The target was a HIT domain-containing protein.

Target sequence: MSLFTKIIRKEIPSCKVGAGELWYAFLDINPRRAGHTLVVPVEEKQRLAELSAESRAALMEGVADAQRRLGKVFDTQDFTVVLHDGPLAGQEVPHVHIHVMPRTSGDGGRCAGMAAFPDAPPIGSVEPDFAALGALSEKLQAA

Starting minibinder sequence: SLEPFDVILTMRDLKTGKTYEVTYRVTEDGARIIAKDPAIRSPDIRYLMFLFLGALSAAAKEFSIPEAVADRALRDTERSFRALGVEPSIEVRN

All structures and changes in binding described here came from a computer model's predictions, and none was measured.

The first candidate carried Arg46Ala, Tyr47Asn and Arg79Tyr, and its predicted affinity decreased. In the binder's first helix, Arg46 had formed a salt bridge with the target's Glu92, while Tyr47 lay against the target's Leu3, Ile12 and Ile29 and hydrogen-bonded to the backbone of Pro13. Arg79, in the second helix, had only grazed the target. The variant could not be placed reliably. Losing both a charge pair and a broad aromatic surface was a plausible cause, and the starting design remained the parent.

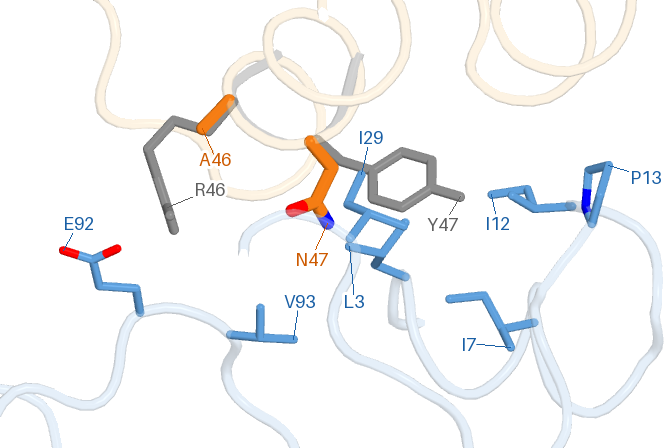
Tyr47Asn and Arg46Ala are laid onto the parent's pose near the target's Leu3, Ile12, Ile29 and Glu92, with old side chains gray, new ones orange and target residues blue. In every panel, a dashed line is a polar contact in that particular model; only those that persist from model to model count as bonds in the text.

Pro4Ala, Glu21Arg, Phe50Arg and Arg79Lys together left predicted affinity essentially unchanged. Phe50, in the first helix, had rested on the target's Ile29 and Asn30. Arginine kept Asn30, gave up Ile29 and made a salt bridge with Glu92, perhaps trading hydrophobic contact for electrostatic attraction. The binder's Lys79 settled against the target's Pro13, while positions 4 and 21 had no lasting contact. The parent was kept.

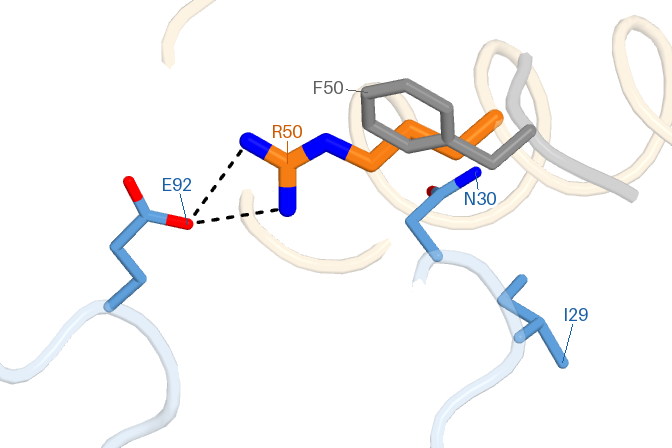
Phe50Arg is shown with the target's Ile29, Asn30 and Glu92.

Next came Tyr47Lys, Phe50Ile and Leu51Phe, which were predicted to destabilize the complex and were dropped. All lay in the first helix, where Leu51 had only brushed the target's Ile29. No dependable binding arrangement emerged. The candidate removed both aromatic rings that had covered Ile29 and put a charge beside hydrophobic side chains, though no mutation could be blamed individually.

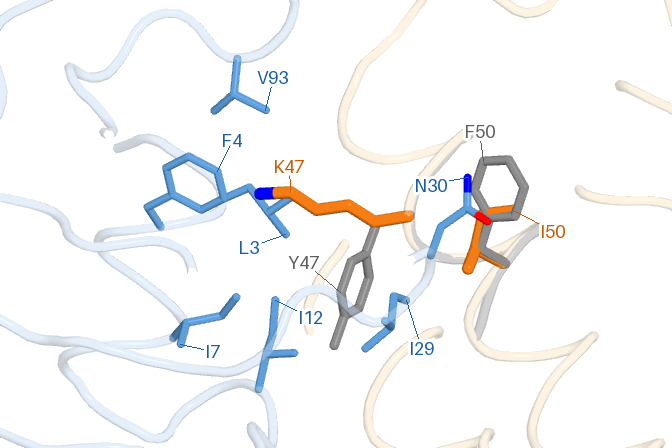
Tyr47Lys and Phe50Ile are laid onto the parent's pose near the target's Leu3, Ile12, Ile29 and Asn30.

With Phe5Tyr, Phe50Arg, Ile65Thr and Ser80Tyr, predicted affinity fell, so the parent stayed. The binder's position on the target became uncertain. Arginine at 50 had been tolerated in other company, and positions 5 and 65 had made no regular contact. One suspect was Ser80Tyr, in the second helix, which put a large ring where a small serine had skimmed the target's Ile12 and Pro13.

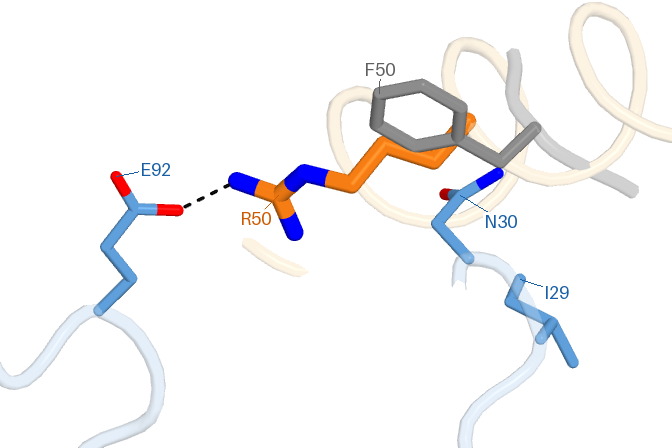
Phe50Arg appears beside the target's Ile29, Asn30 and Glu92.

Leu84Trp, on its own, was predicted to destabilize the complex and was set aside. Leu84, in the second helix, had nestled against the target's Leu3, Lys6 and Ile12. With tryptophan, the model found no convincing placement. The site appeared to suit the shape of leucine, and a rigid double ring probably could not fit it.

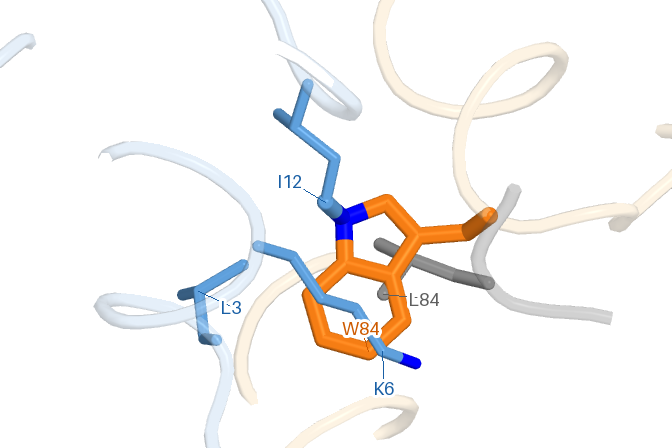
Leu84Trp is shown with the target's Leu3, Lys6 and Ile12.

Asp44Glu, Ile65Val and Glu87Asp made no appreciable difference to predicted affinity. Asp44, in the first helix, had lightly touched the target's Leu3 and Lys6, and the longer glutamate only brushed Leu3. The other positions, in a binder loop and strand, stayed out of the interface. These conservative mutations were not carried forward.

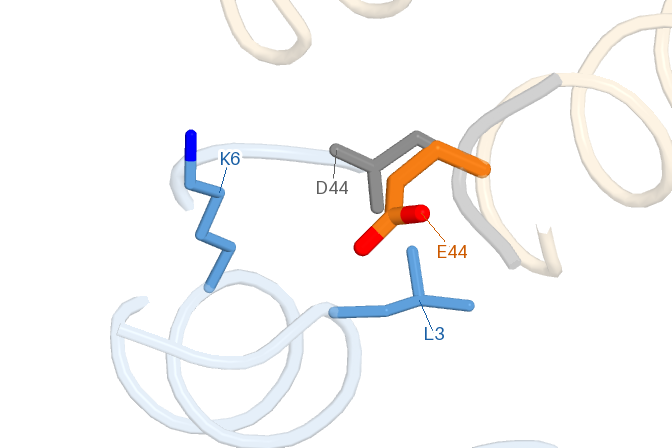
Asp44Glu is shown near the target's Leu3 and Lys6.

Gly54Leu was predicted to stabilize the complex. Glycine at this point in the first helix had offered the target no side chain, whereas leucine reached its Ile29. Nearby, the binder's Tyr47 gained contact with the target's Ile7, and Leu51 with Pro13. Leucine probably extended the hydrophobic face, and it also favors a helix more than glycine does. This candidate became the parent.

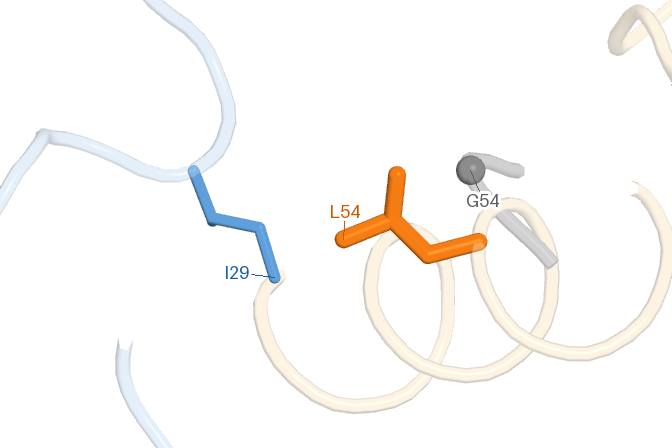
Gly54Leu is shown with the target's Ile29.

When Leu51Phe was tried alone, predicted affinity decreased sharply. In the new parent, Leu51 lay against the target's Pro13 and Ile29, but with phenylalanine the binder had no reliable position. Both side chains are hydrophobic, so the likely problem was the size and flatness of the ring. Leucine was retained.

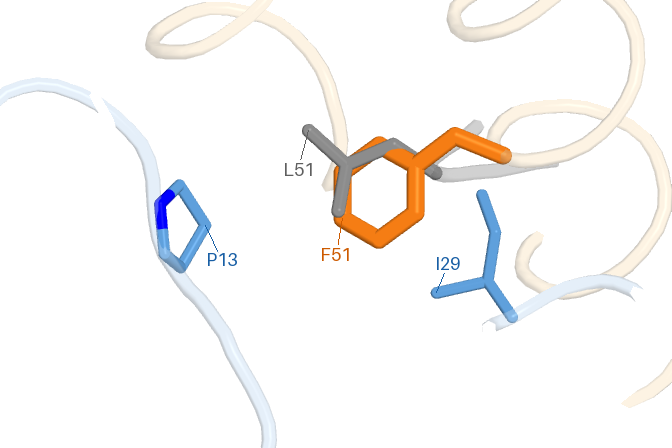
Leu51Phe is shown with the target's Pro13 and Ile29.

Leu84Phe was predicted to destabilize the complex severely. Leucine's fit against the target's Leu3, Lys6 and Ile12 gave way to an uncertain arrangement, as it had with tryptophan. Even a single aromatic ring seemed poorly matched to this site, and the parent was unchanged.

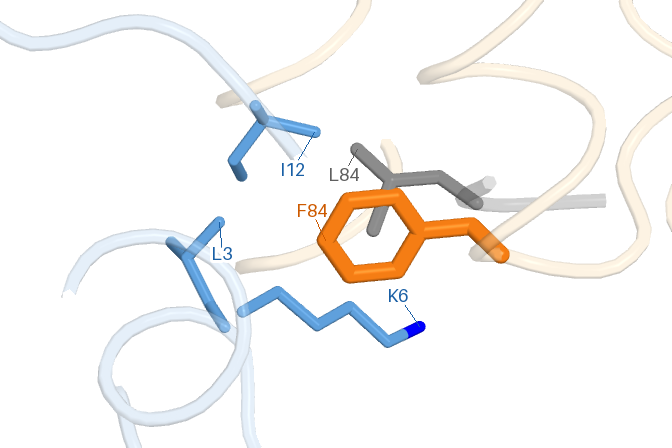
Leu84Phe appears with the target's Leu3, Lys6 and Ile12.

The combination of Ser64Ala, Pro88Ala and Glu91Ser increased predicted affinity. Position 64 lay in a binder loop and the others in its fourth strand, and none held a contact with the target before or after. The contacts therefore did not explain the gain. All three mutations passed into the new parent.

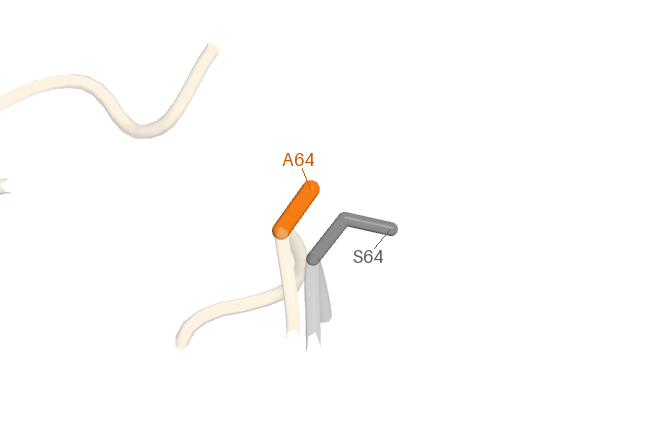
Ser64Ala is shown with no target residue close enough to be drawn.

Glu3Asp, Ile34Val, Asp44Glu and Ile65Thr were predicted to stabilize the complex, and this candidate took over as parent. The binder's residue 44 only skimmed the target's Leu3, whether aspartate or glutamate. The other positions, in binder loops and the third strand, made no sustained contact. Asp44Glu had already appeared in a neutral candidate and Ile65Thr in an unfavorable one, and the source of this gain was unclear.

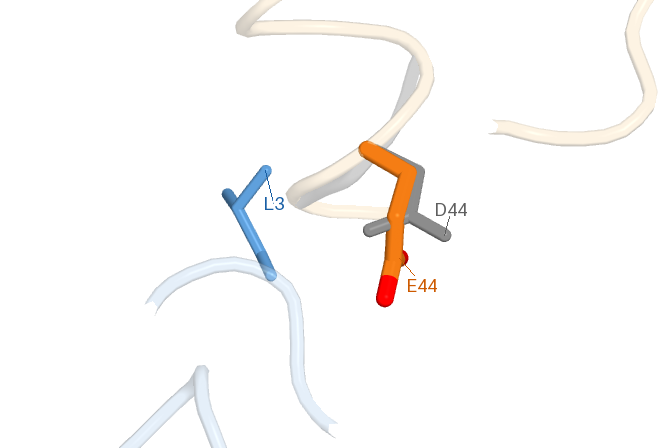
Asp44Glu is shown near the target's Leu3.

Predicted affinity dropped steeply with Pro43Lys, Tyr47Met, Phe50Asn and Leu51Phe. These mutations remade much of the first helix, including Pro43, which had rested on the target's Val93. They removed the rings at 47 and 50, and no trustworthy arrangement remained. Since Leu51Phe had been very damaging alone, the result said little about the other three. None was kept.

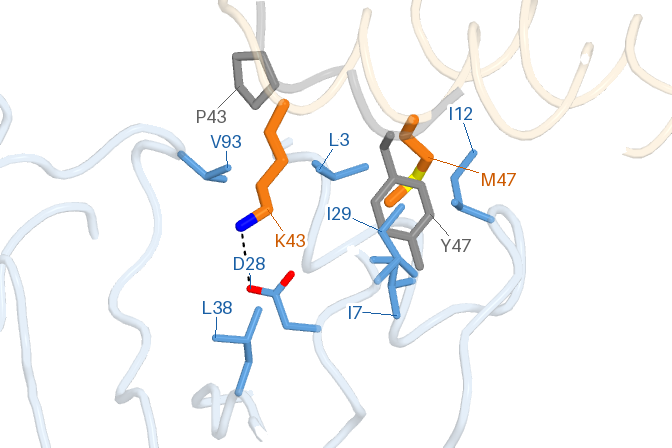
Tyr47Met and Pro43Lys are shown near the target's Leu3, Ile7, Ile12, Ile29 and Val93.

Phe81Met left predicted affinity about where it was. Although position 81 belonged to the second helix, neither side chain engaged the target. Exchanging one hydrophobic residue for another there seemed to matter little, and the parent kept phenylalanine.

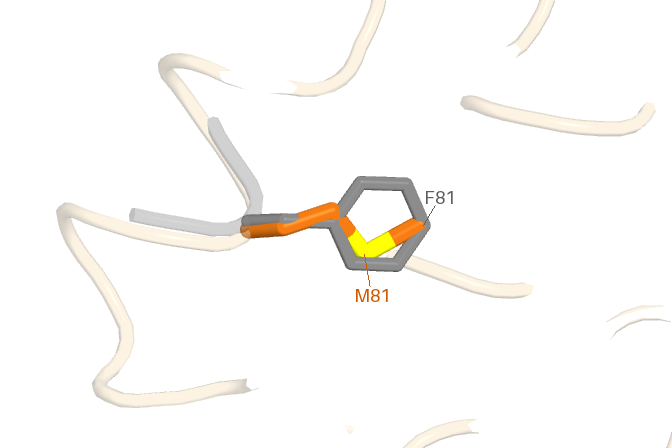
Phe81Met is shown without any target residue near enough to draw.

Arg46Met, Tyr47Phe, Ser80Pro and Leu84Ile were predicted to destabilize the complex greatly and were discarded. The binder could no longer be positioned with confidence. Methionine lacked the charge that had paired with the target's Glu92, and phenylalanine lacked tyrosine's hydroxyl, the likely donor to the backbone of the target's Pro13. Proline could have distorted the second helix, and isoleucine changed the shape presented to the target's Leu3 and Ile12. Any of these might have contributed.

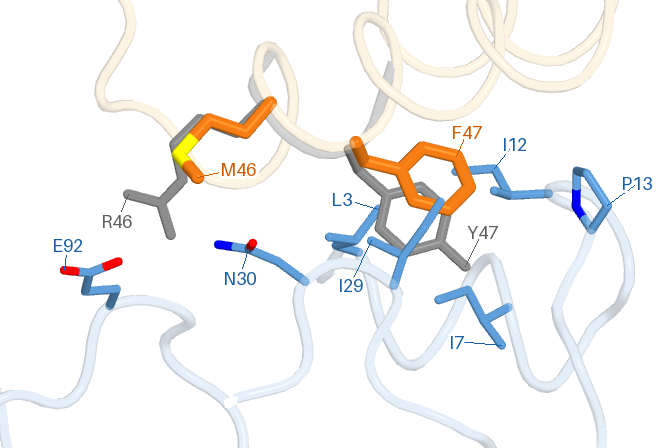
Tyr47Phe and Arg46Met are shown near the target's Leu3, Ile12, Pro13, Ile29 and Glu92.

For Pro43Phe, predicted affinity decreased. Proline had contacted the target's Val93, and phenylalanine reached Leu3, Phe4 and Glu92 as well. The binder's Glu44 also settled against the target's Leu3, and Ala83 against Ile12, but Leu54 lost its hold on Ile29. The ring may have tilted the helix, pulling its far end away. Broader contact at one spot did not help the whole interface, and proline stayed.

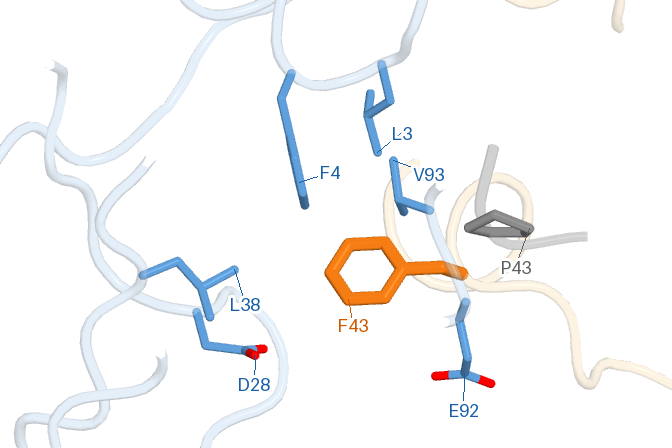
Pro43Phe is shown with the target's Leu3, Phe4, Glu92 and Val93.

Leu84Lys brought a large decrease in predicted affinity and was not adopted. In this parent, leucine sat against the target's Leu3 and Ile12, and with lysine the placement was unreliable. A positive charge was probably unwelcome on that hydrophobic surface, especially near the target's Lys6. Along with the aromatic mutations, this suggested that the site required both leucine's shape and its nonpolar character.

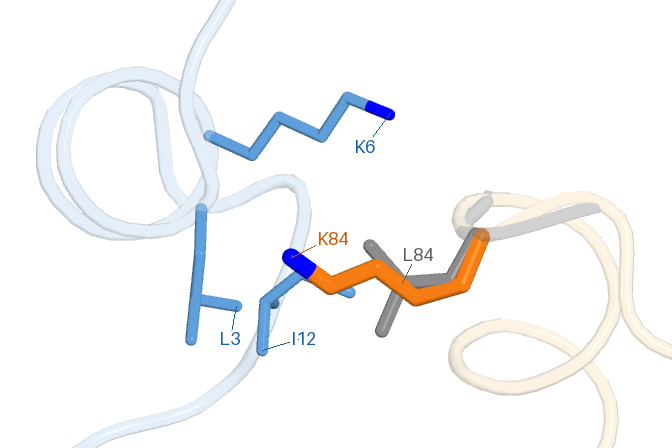
Leu84Lys is laid onto the parent's pose beside the target's Leu3, Lys6 and Ile12.

Ala83Ile increased predicted affinity. Alanine, in the second helix, had made a backbone hydrogen bond with the target's Lys6. Isoleucine instead lay against Lys6, Glu11 and Ile12, and the binder's Arg79 gained a hydrogen bond to the backbone of Glu11. Lysine and glutamate have nonpolar stems beneath their charged tips, and the larger side chain probably made use of these along with Ile12. This candidate became the parent.

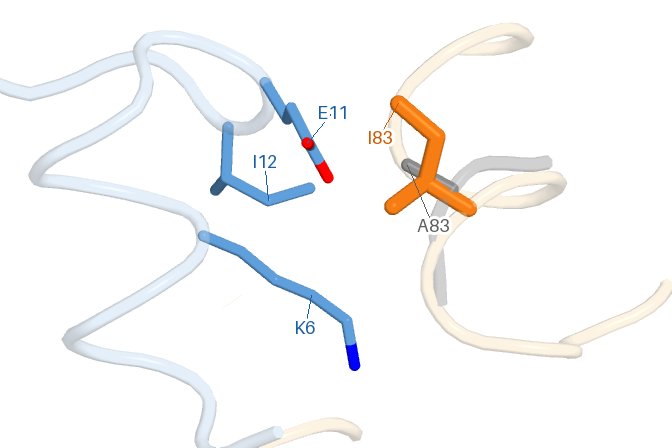
Ala83Ile is shown with the target's Lys6, Glu11 and Ile12.

Glu44Gln, Leu54Ile and Arg79His were predicted to destabilize the complex, leaving the parent in place. Residue 44 still brushed the target's Leu3, and isoleucine at 54 still met Ile29. The clearer change was in the second helix, where His79 lost arginine's hydrogen bond to the backbone of the target's Glu11, and Ile83 lost contact with that residue too. Histidine may have been too short, although it was not tested alone.

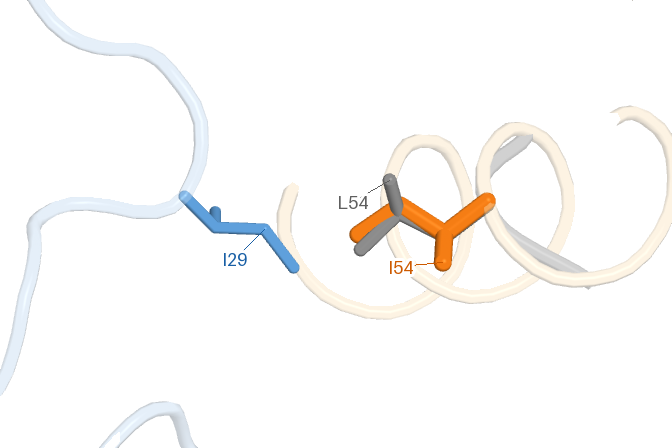
Leu54Ile is shown with the target's Ile29.

With Leu51Asp, predicted affinity fell a long way, and the mutation was rejected. Leucine had lain against the target's Pro13 and Ile29, whereas aspartate only grazed Pro13. The binder's Tyr47 also lost the target's Ile7, and Leu54 lost Ile29. A short, charged side chain apparently loosened the surrounding hydrophobic cluster. Given the earlier result with phenylalanine, position 51 seemed to need a nonpolar residue of moderate size.

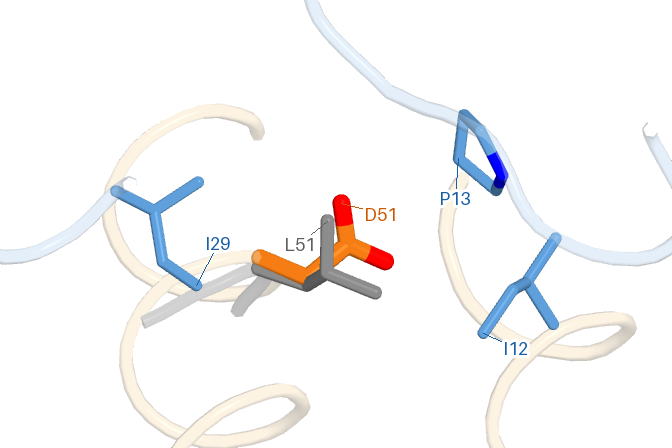
Leu51Asp is shown with the target's Ile12, Pro13 and Ile29.

The best design overall was the candidate that introduced Ala83Ile. It also carried Gly54Leu and the two sets of peripheral mutations: Ser64Ala, Pro88Ala and Glu91Ser, followed by Glu3Asp, Ile34Val, Asp44Glu and Ile65Thr. Its predicted affinity was far higher than that of the starting design, and its interface was modelled with confidence.

Final sequence: SLDPFDVILTMRDLKTGKTYEVTYRVTEDGARIVAKDPAIRSPEIRYLMFLFLLALSAAAKEFATPEAVADRALRDTERSFRILGVEASISVRN

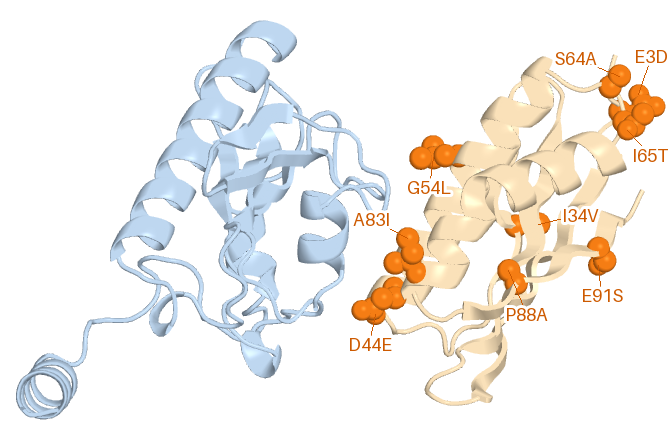
The whole final complex is shown with the target pale blue, the binder pale orange and side chains that differ from the start as orange spheres.

For this target, the predictions favored two helices covering a largely hydrophobic surface, formed by its helical residues Leu3 and Ile7 and its loop residues Ile12, Pro13 and Ile29. On the binder's first helix, Tyr47 was central, spreading its ring across that surface and hydrogen-bonding to the backbone of Pro13. Every candidate that replaced it had lower predicted affinity, though all carried other mutations. Leucines at 51 and 54 and phenylalanine at 50 gathered around the target's Ile29, with arginine tolerated at 50 in one combination. At the edge, the compact Pro43 met the target's Val93, and Arg46 paired with its Glu92.

On the second helix, the predictions favored leucine at 84 and isoleucine at 83, both against the target's Lys6 and Ile12, with Arg79 reaching the backbone of its Glu11. They disfavored aromatic or charged replacements at 51 and 84, and a bulky ring at 43. The gains that could be traced to single mutations came from placing medium-sized aliphatic side chains where glycine or alanine had bordered the interface, while leaving the well-fitted residues beside them intact.